# Side-chain swaps in a minibinder against the cyclin-dependent kinases regulatory subunit

The target was the eukaryotic cyclin-dependent kinases regulatory subunit.

Target sequence: MSADQIQYSEKYFDAVYEYRHVILPAELTKLVPKSHLMTETEWRNLGVQQSPGWVHYMMHAPEPHVILFRRPRTDLPDPASTTSAAASGTSNNPDASKITNNVSVQG

Starting binder sequence: QSFFKYGKIIQSFRKFSDEEARDIFYRYVQRMKNADSEEEFEKILEEARKELREVLEKEYGLGFAIILQEDENGNVINIVLLVFDQ

Computed backbone of the complex, before any changes:
């Protein structure tokens, strides 16, 4: 179906966040809200399949088929915390994210 | 004041090295950093899209997007080039 045509980027990073974008086929792009950022339920309903914790953090009107995601880094600054949450693939991010490093590490 | 200070090139699902696109993109990023007005910034951005379309889409068949990442107040904090297969 159209969900099989969704392209998933590699992750890219800054000091605070990891990022990913997905490229939607045209028929799914028509379903993307133009007036608000999608919740996890909304982008999963489009057929986007990725681990919990990704946030649709900005709307990019010039190329509406490009959906932009970010989340706190899961790869390095605090590997024990991110490994337990992300590796399990469960949606328990609210508990794990309470110890996010946006306060202690962002500097 | 709110212009991003460096650019980032992100490749997605393609064998294209970032060498060619990086040179073009970073030259436009330097010009965008030096823009004195929103109108000049937008003109430079439009020029970048036109040139990258010629190189990426017409020559290599690749899609691309230039993303302006903003903070909570709407200030541009990063300019990102995305390249993808289409």
């Amino acid at each position: 179906m159209s969900a099989d045509q969704i392209q998933y980027s590699e992750k890219y990073f800054d000091a605070v966040y990891e990022y990913r974008h997905v490229i939607l086929p045209a028929e799914l792009t028509k379903l993307v809200p133009k007036s608000h950022l999608m919740t996890e339920t909304e982008w999963r309903n489009l057929g986007v399949q990725q681990s919990p914790g990704w946030v649709h953090y900005m709307m990019h009107a010039p190329e509406p088929h490009v959906i932009l995601f970010r989340r706190p880094r899961t790869d390095l600054p605090d590997p024990a915390s991110t490994t337990s949450a992300a590796a399990s693939g469960t949606s328990n991010n609210p508990d794990a994210s309470k110890i996010t490093n946006n306060v202690s590490v962002q500097g | 004041q709110s212009f991003f200070k460096y650019g980032k090139i992100i490749q997605s699902f393609r064998k294209f090295s970032d060498e060619e696109a990086r040179d073009i993109f970073y030259r436009y990023v330097q010009r965008m950093k030096n823009a004195d007005s929103e109108e000049e910034f937008e003109k430079i951005l439009e020029e970048a899209r036109k040139e990258l379309r010629e190189v990426l889409e017409k020559e290599y068949g690749l899609g691309f997007a230039i993303i302006l990442q903003e903070d909570e107040n709407g200030n541009v904090i990063n300019i990102v080039l995305l390249v993808f297969d289409q």

All structures and binding effects described here were computed, and experiments would be needed to confirm them.

## I to H at position 66

Following the swap of I to H at position 66, predicted binding to the target was sharply reduced. Binder I66, in strand 2, had only grazed target H60, yet the mutant could not be placed reliably on the target. So small a contact did not explain the loss; perhaps isoleucine, which favors strands, supported the binder's own fold. The starting design remained the parent sequence, the best so far and the basis for new mutants.

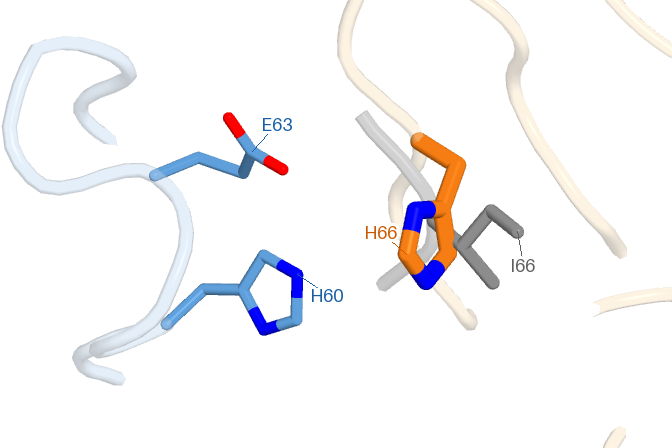
I to H at position 66 near target H60 and E63, with the old side chain gray, the new one orange and target residues blue. Dashes in these pictures mark polar contacts in a single prediction; the text follows the consensus of the predictions, so the two can differ.

## Q to H at position 69

With Q to H at position 69, predicted binding improved relative to the parent sequence. In strand 2, binder Q69 had formed a hydrogen bond to target Y57. Histidine kept that bond and also rested against target Y19. Its ring offers both polar nitrogens and a flat face, which probably suited this pair of tyrosines. The swap was carried forward.

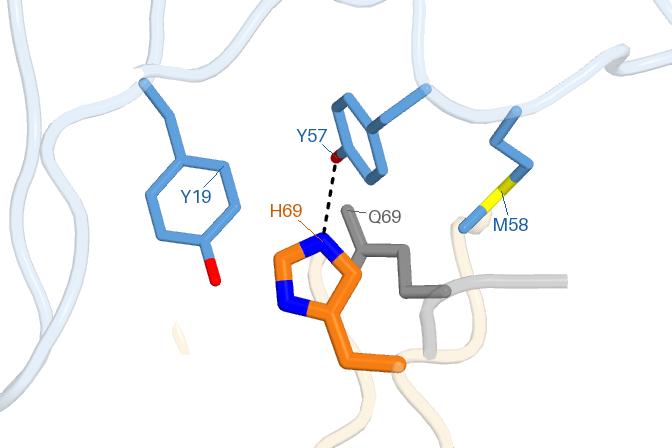
Q to H at position 69, with target Y19, Y57 and M58.

## S to M at position 12, A to G at position 65, D to I at position 85

Relative to the parent sequence, these three swaps made a poorer predicted binder. Binder M12 extended a loop contact with target S9 to Q7 and Y8, while binder I85 retained the backbone hydrogen bond to target Q7. In strand 2, glycine gave up most of alanine's contact with target E63, and the binder shifted. Glycine's flexibility may have hurt, but its effect was not isolated. None of the swaps was kept.

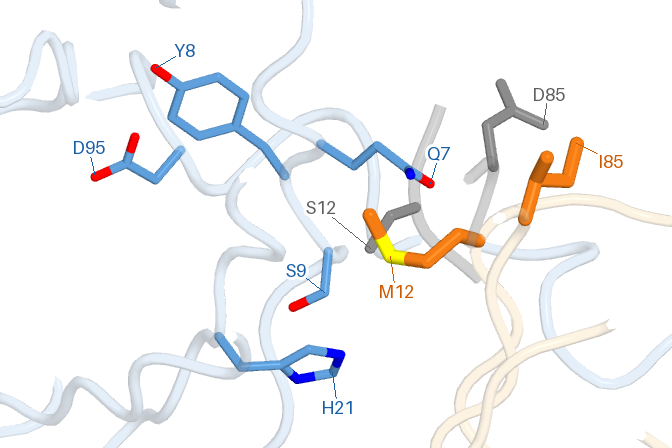
S to M at position 12 and D to I at position 85, with target Q7, Y8 and S9.

## K to Q at position 15, I to L at position 67, H to Q at position 69

The modelled outcome of these swaps was a large loss of binding, with no dependable bound structure. Binder K15 had lacked a lasting contact, but I67 had lain against target M58, H60 and L68. Leucine branches differently and may have fitted less well, while binder Q69 reversed an earlier favorable swap. Their contributions could not be separated, and the parent sequence stood.

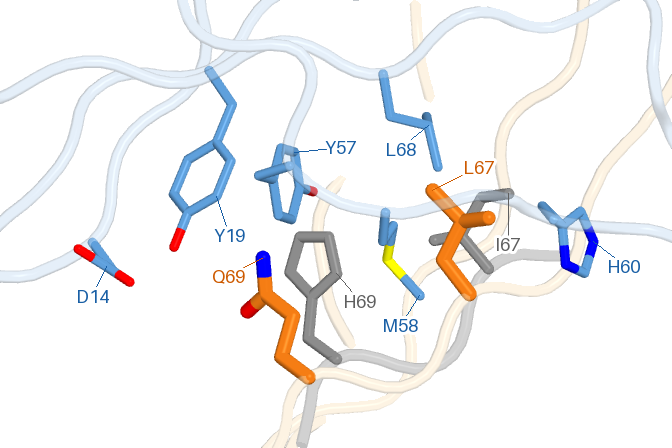
I to L at position 67 and H to Q at position 69, with target Y19, Y57, M58, H60 and L68.

## F to Y at position 3, L to I at position 68, L to Y at position 82

Following these swaps, computed binding was greatly reduced, and no convincing complex emerged. Binder F3 had made no consistent contact, and binder L68 had only brushed target M58. Binder L82, in strand 3, had sat against target H21, where a bulkier tyrosine might have been crowded, though the other swaps could also have mattered. The mutant was dropped.

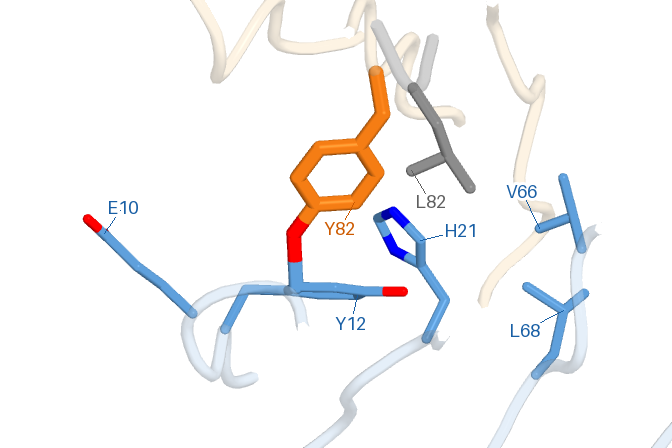
L to Y at position 82, with target Y12, H21, V66 and L68.

## K to Q at position 5, Q to E at position 11, F to Y at position 84

With these swaps, predicted binding improved over the parent sequence. Binder position 5 still had no regular partner, and E11 just reached target E10. In strand 3, binder F84 had contacted target I23, H65 and V66; tyrosine stayed against I23 and hydrogen-bonded to H65. A ring bearing a hydroxyl plausibly suited this partly polar patch.

The binder also moved. Its R49 gained a salt bridge with target E63, and its H69 a hydrogen bond to target Y12. Binder I67 traded target M58 for H21, which binder L82 left. No single swap could be credited, and all three were carried forward.

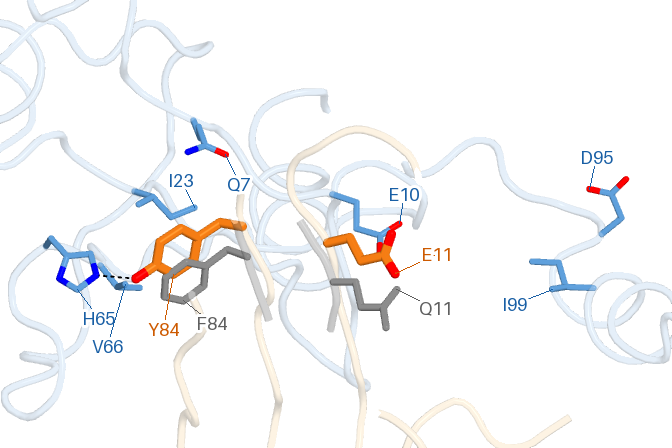
F to Y at position 84 and Q to E at position 11, with target E10, I23, H65 and V66.

## F to W at position 4, I to M at position 10, Y to Q at position 84

Relative to the parent sequence, these swaps made a far poorer predicted binder, whose placement on the target was uncertain. Binder F4 had no persistent partner, whereas I10, in strand 1, had leaned on target Y12. Glutamine at position 84 could in principle still bond to target H65, but it lacked the ring that had covered target I23. That loss, or the more flexible methionine, may have been responsible. The swaps were discarded.

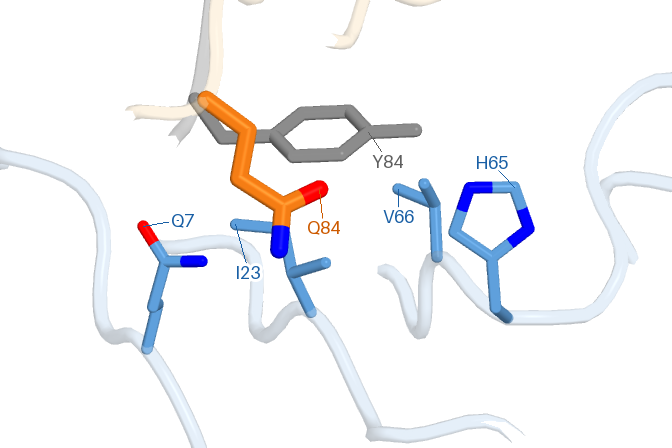
Y to Q at position 84, laid onto the parent's pose, with target I23, H65 and V66.

## S to T at position 12

The predicted outcome of S to T at position 12 was essentially no change in binding. Serine had touched target S9. With a shift of the binder, threonine added contact with target Y8 and a hydrogen bond to target Q7. The extra contacts brought no clear benefit, suggesting that either small hydroxyl side chain suited this loop. Serine stayed.

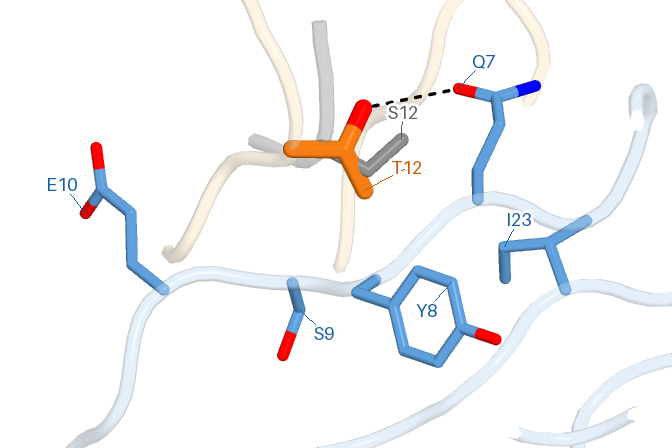
S to T at position 12, with target Q7, Y8 and S9.

## A to M at position 65

Following A to M at position 65, modelled binding fell steeply. Binder A65 had rested on target E63. Methionine reached target H60, V66 and L68 as well, but the binder now sat in a different arrangement. The long side chain probably could not fit where alanine had, so its added contacts came at the expense of the original fit. Alanine was retained.

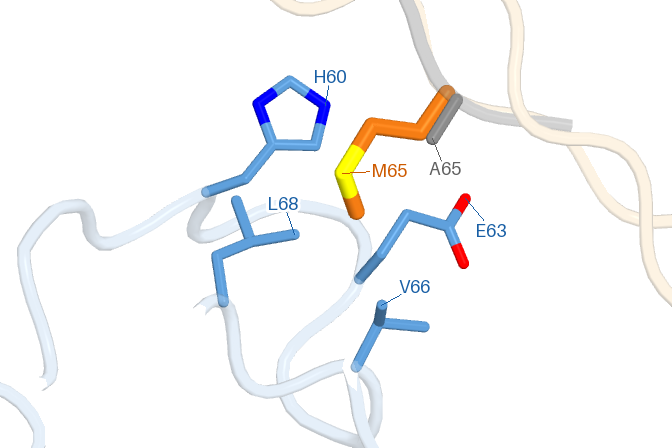
A to M at position 65, with the parent laid onto the new pose beside target H60, E63, V66 and L68.

## F to D at position 4, I to L at position 10, S to T at position 12

With these swaps, predicted binding deteriorated greatly. Binder position 4 still made no lasting contact, L10 stayed on target Y12, and T12 left target S9 for Y12 and H21, hydrogen-bonding to the latter. As the binder shifted, its H69 lost target Y12, its I67 traded target H21 for M58, and its L82 and Y84 picked up target H21 and V66, respectively. Threonine alone had been tolerated, so the cost probably came from the other swaps or the combination. None was kept.

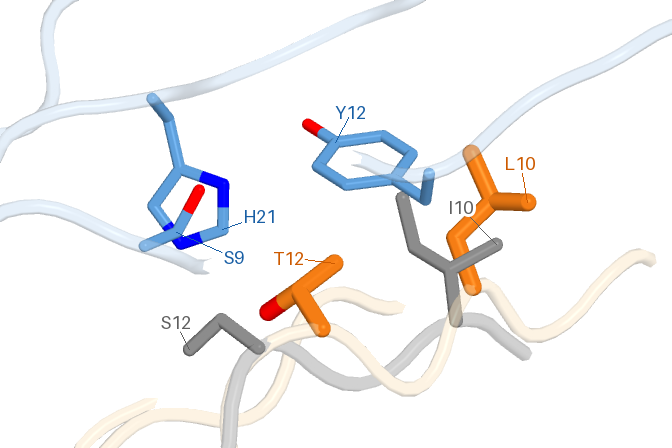
S to T at position 12 and I to L at position 10, with the parent laid onto the new pose beside target S9, Y12 and H21.

## E to S at position 11, S to T at position 12, L to E at position 82

Compared with the parent sequence, this mutant was a much poorer computed binder. Binder S11 lost the faint contact with target E10, and T12 only skimmed target Q7. Binder E82 kept leucine's contact with target I23 and added a hydrogen bond to target H21. A shift also brought binder I10, I66 and I67 to target H21, H60 and V66, respectively. These gains did not explain the result, though partly burying a charge beside I23 may have been costly. The parent sequence stood.

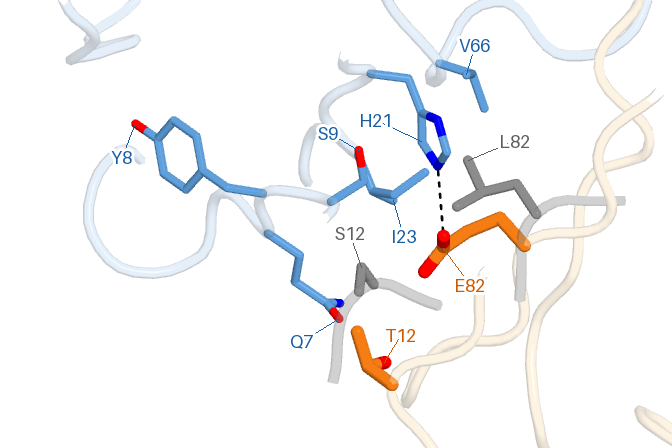
L to E at position 82 and S to T at position 12, with target Q7, S9, H21 and I23.

## K to E at position 8, L to S at position 82, D to K at position 85

The outcome of these swaps was a loss of predicted binding. Despite their reversed charges, binder E8 still lay on target Y12, and K85 kept the backbone hydrogen bond to target Q7. Binder S82 bonded to target H21 but gave up I23, while a shift brought binder I67 onto target V66. Losing leucine's nonpolar contact was a plausible cause, though it was not tested alone. The mutant was set aside.

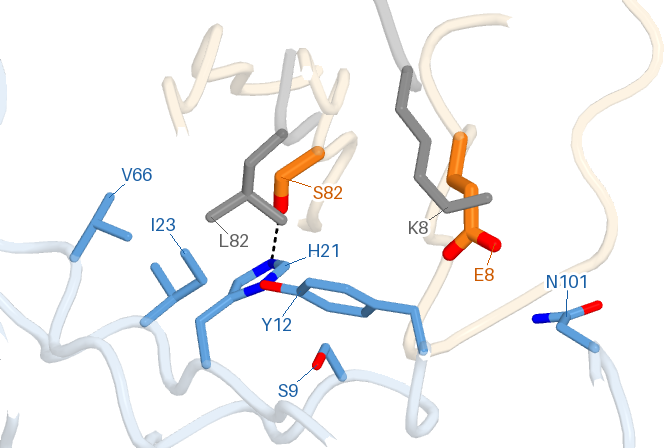
L to S at position 82 and K to E at position 8, with target Y12, H21, I23 and V66.

## I to S at position 10, Y to L at position 26, Y to I at position 84

Following these swaps, expected binding was severely reduced, and no trustworthy complex was obtained. Binder Y26, in helix 1, had not regularly met the target. Serine offered less nonpolar surface to target Y12 than binder I10 had, and an isoleucine side chain at position 84 could not hydrogen-bond to target H65. Either change, or a disturbance of the helix, could have contributed. All three were dropped.

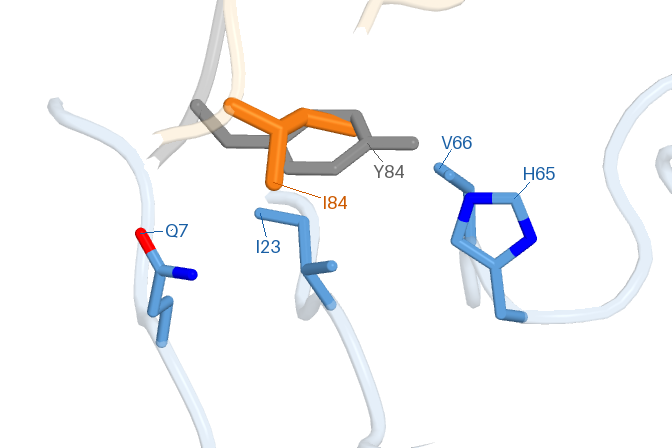
Y to I at position 84, laid onto the parent's pose, with target I23, H65 and V66.

## F to N at position 64

With F to N at position 64, predicted binding deteriorated sharply, leaving no well-defined bound position. Binder F64, in strand 2, had scarcely reached target E63, so its target contacts did not account for the result. The large nonpolar ring may instead have helped hold the binder in shape. Phenylalanine stayed.

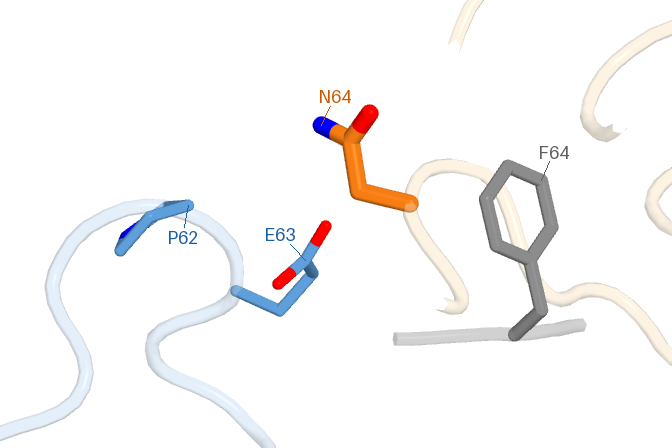
F to N at position 64, laid onto the parent's pose, with target P62 and E63.

## F to L at position 4, E to F at position 11, D to K at position 85

Relative to the parent sequence, these swaps made a better predicted binder. Binder position 4 remained without a stable partner, and K85 preserved the backbone hydrogen bond to target Q7. Binder E11 had only grazed target E10, whereas F11 bonded to it through its backbone, including a backbone-to-backbone hydrogen bond. The binder shifted, and its H69 no longer pressed against target Y12.

Removing a negative charge near a target glutamate, and supplying a residue that favors strands, may have let the backbones pair. This was not tested separately, and all three swaps were carried forward.

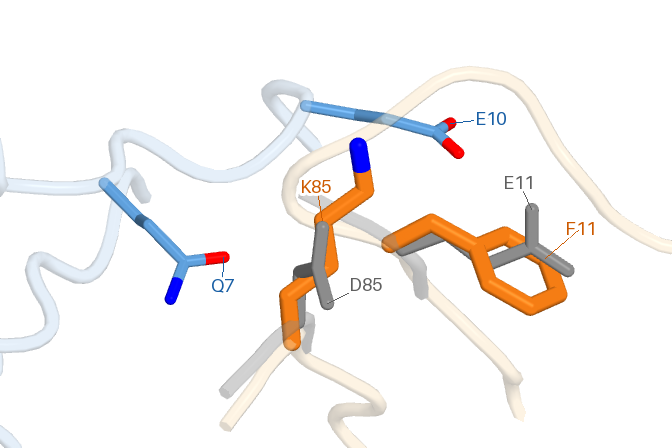
E to F at position 11 and D to K at position 85, with target Q7 and E10.

## I to L at position 10

The computed outcome of I to L at position 10 was a loss of binding. Leucine kept the contact with target Y12 and added target S9 and E10, while binder H69 settled back against Y12. The contacts therefore did not explain the decline. Isoleucine branches close to the backbone and may have steadied strand 1 better, and it was retained.

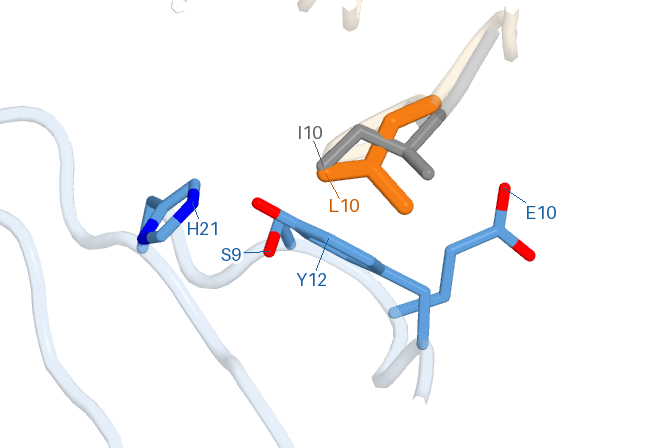
I to L at position 10, with target S9, E10 and Y12.

## K to E at position 15, L to K at position 62, F to P at position 64

Following these swaps, predicted binding dropped greatly, and the complex could not be modelled with confidence. Binder loop residues K15 and L62 had made no sustained target contact, and F64 only a marginal one with target E63. Proline both removed the ring and lacked the backbone amide hydrogen used in strand pairing, so damage to the fold was plausible, though the two charge changes could also have mattered. None was kept.

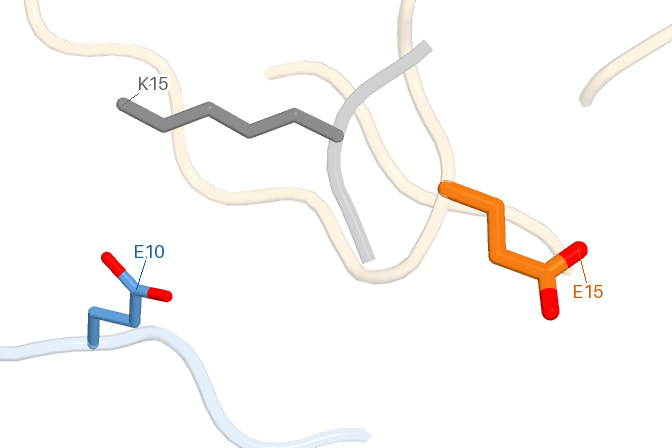
K to E at position 15, with target E10.

## I to K at position 10, K to Y at position 15, A to Y at position 65

With these swaps, modelled binding deteriorated severely, and no reliable bound arrangement was found. Binder K15 had lacked a regular partner. Lysine brought a charge to where binder I10 had met target Y12, and tyrosine brought bulk to where binder A65 had met target E63. Crowding would agree with the earlier methionine result, but the causes were not separable. The parent sequence stood.

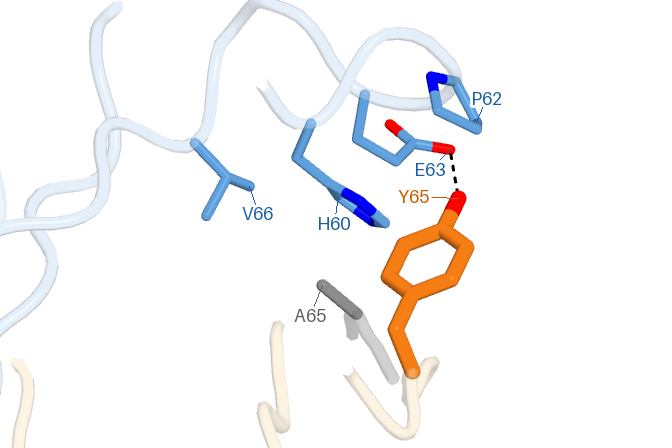
A to Y at position 65, with target H60, P62, E63 and V66.

## The resulting design

The best design overall was predicted to bind far better than the start, with a confidently modelled interface. It carried F to L at position 4, K to Q at position 5, Q to F at position 11 (by way of E), Q to H at position 69, F to Y at position 84 and D to K at position 85.

Final binder sequence: QSFLQYGKIIFSFRKFSDEEARDIFYRYVQRMKNADSEEEFEKILEEARKELREVLEKEYGLGFAIILHEDENGNVINIVLLVYKQ

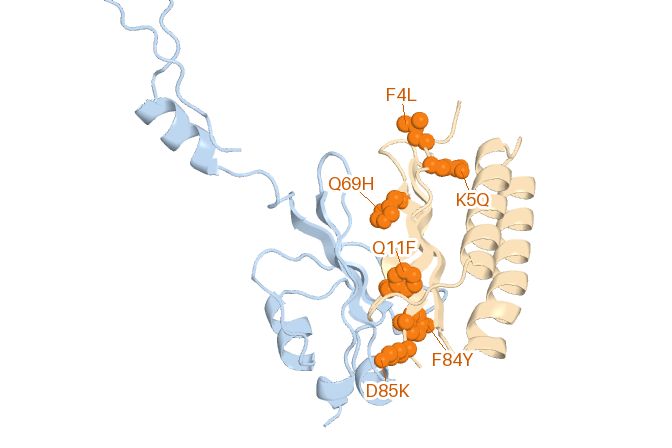
The whole final complex, with the target pale blue, the binder pale orange and side chains that differ from the start as orange spheres.

## What this target wants from a binder

The predictions favored an interface carried by three binder strands and their adjoining loops. In strand 1, K8 and I10 lay on target Y12, with isoleucine preferred to leucine, and the backbone of F11 paired with target E10. Serine or threonine served at binder position 12, while position 85 held target Q7 through its backbone with several different side chains.

In strand 2, the predictions favored a small alanine at position 65 beside target E63, a nonpolar I67 against target H21 and L68, and histidine at position 69 among target Y12, Y19 and Y57. That histidine was the only gain shown by a single swap. In strand 3, the best design placed V80 on target Y12, L82 on target I23, and Y84 against I23 with a hydrogen bond to target H65.

The predictions disfavored bulk at binder position 65 and polar replacements for F64 or I66, although those two hardly met the target. Replacing L82 or removing the ring at position 84 also accompanied predicted losses, but only alongside other swaps. Additional contacts alone were a poor guide, since several mutants gained them and still had weaker predicted binding.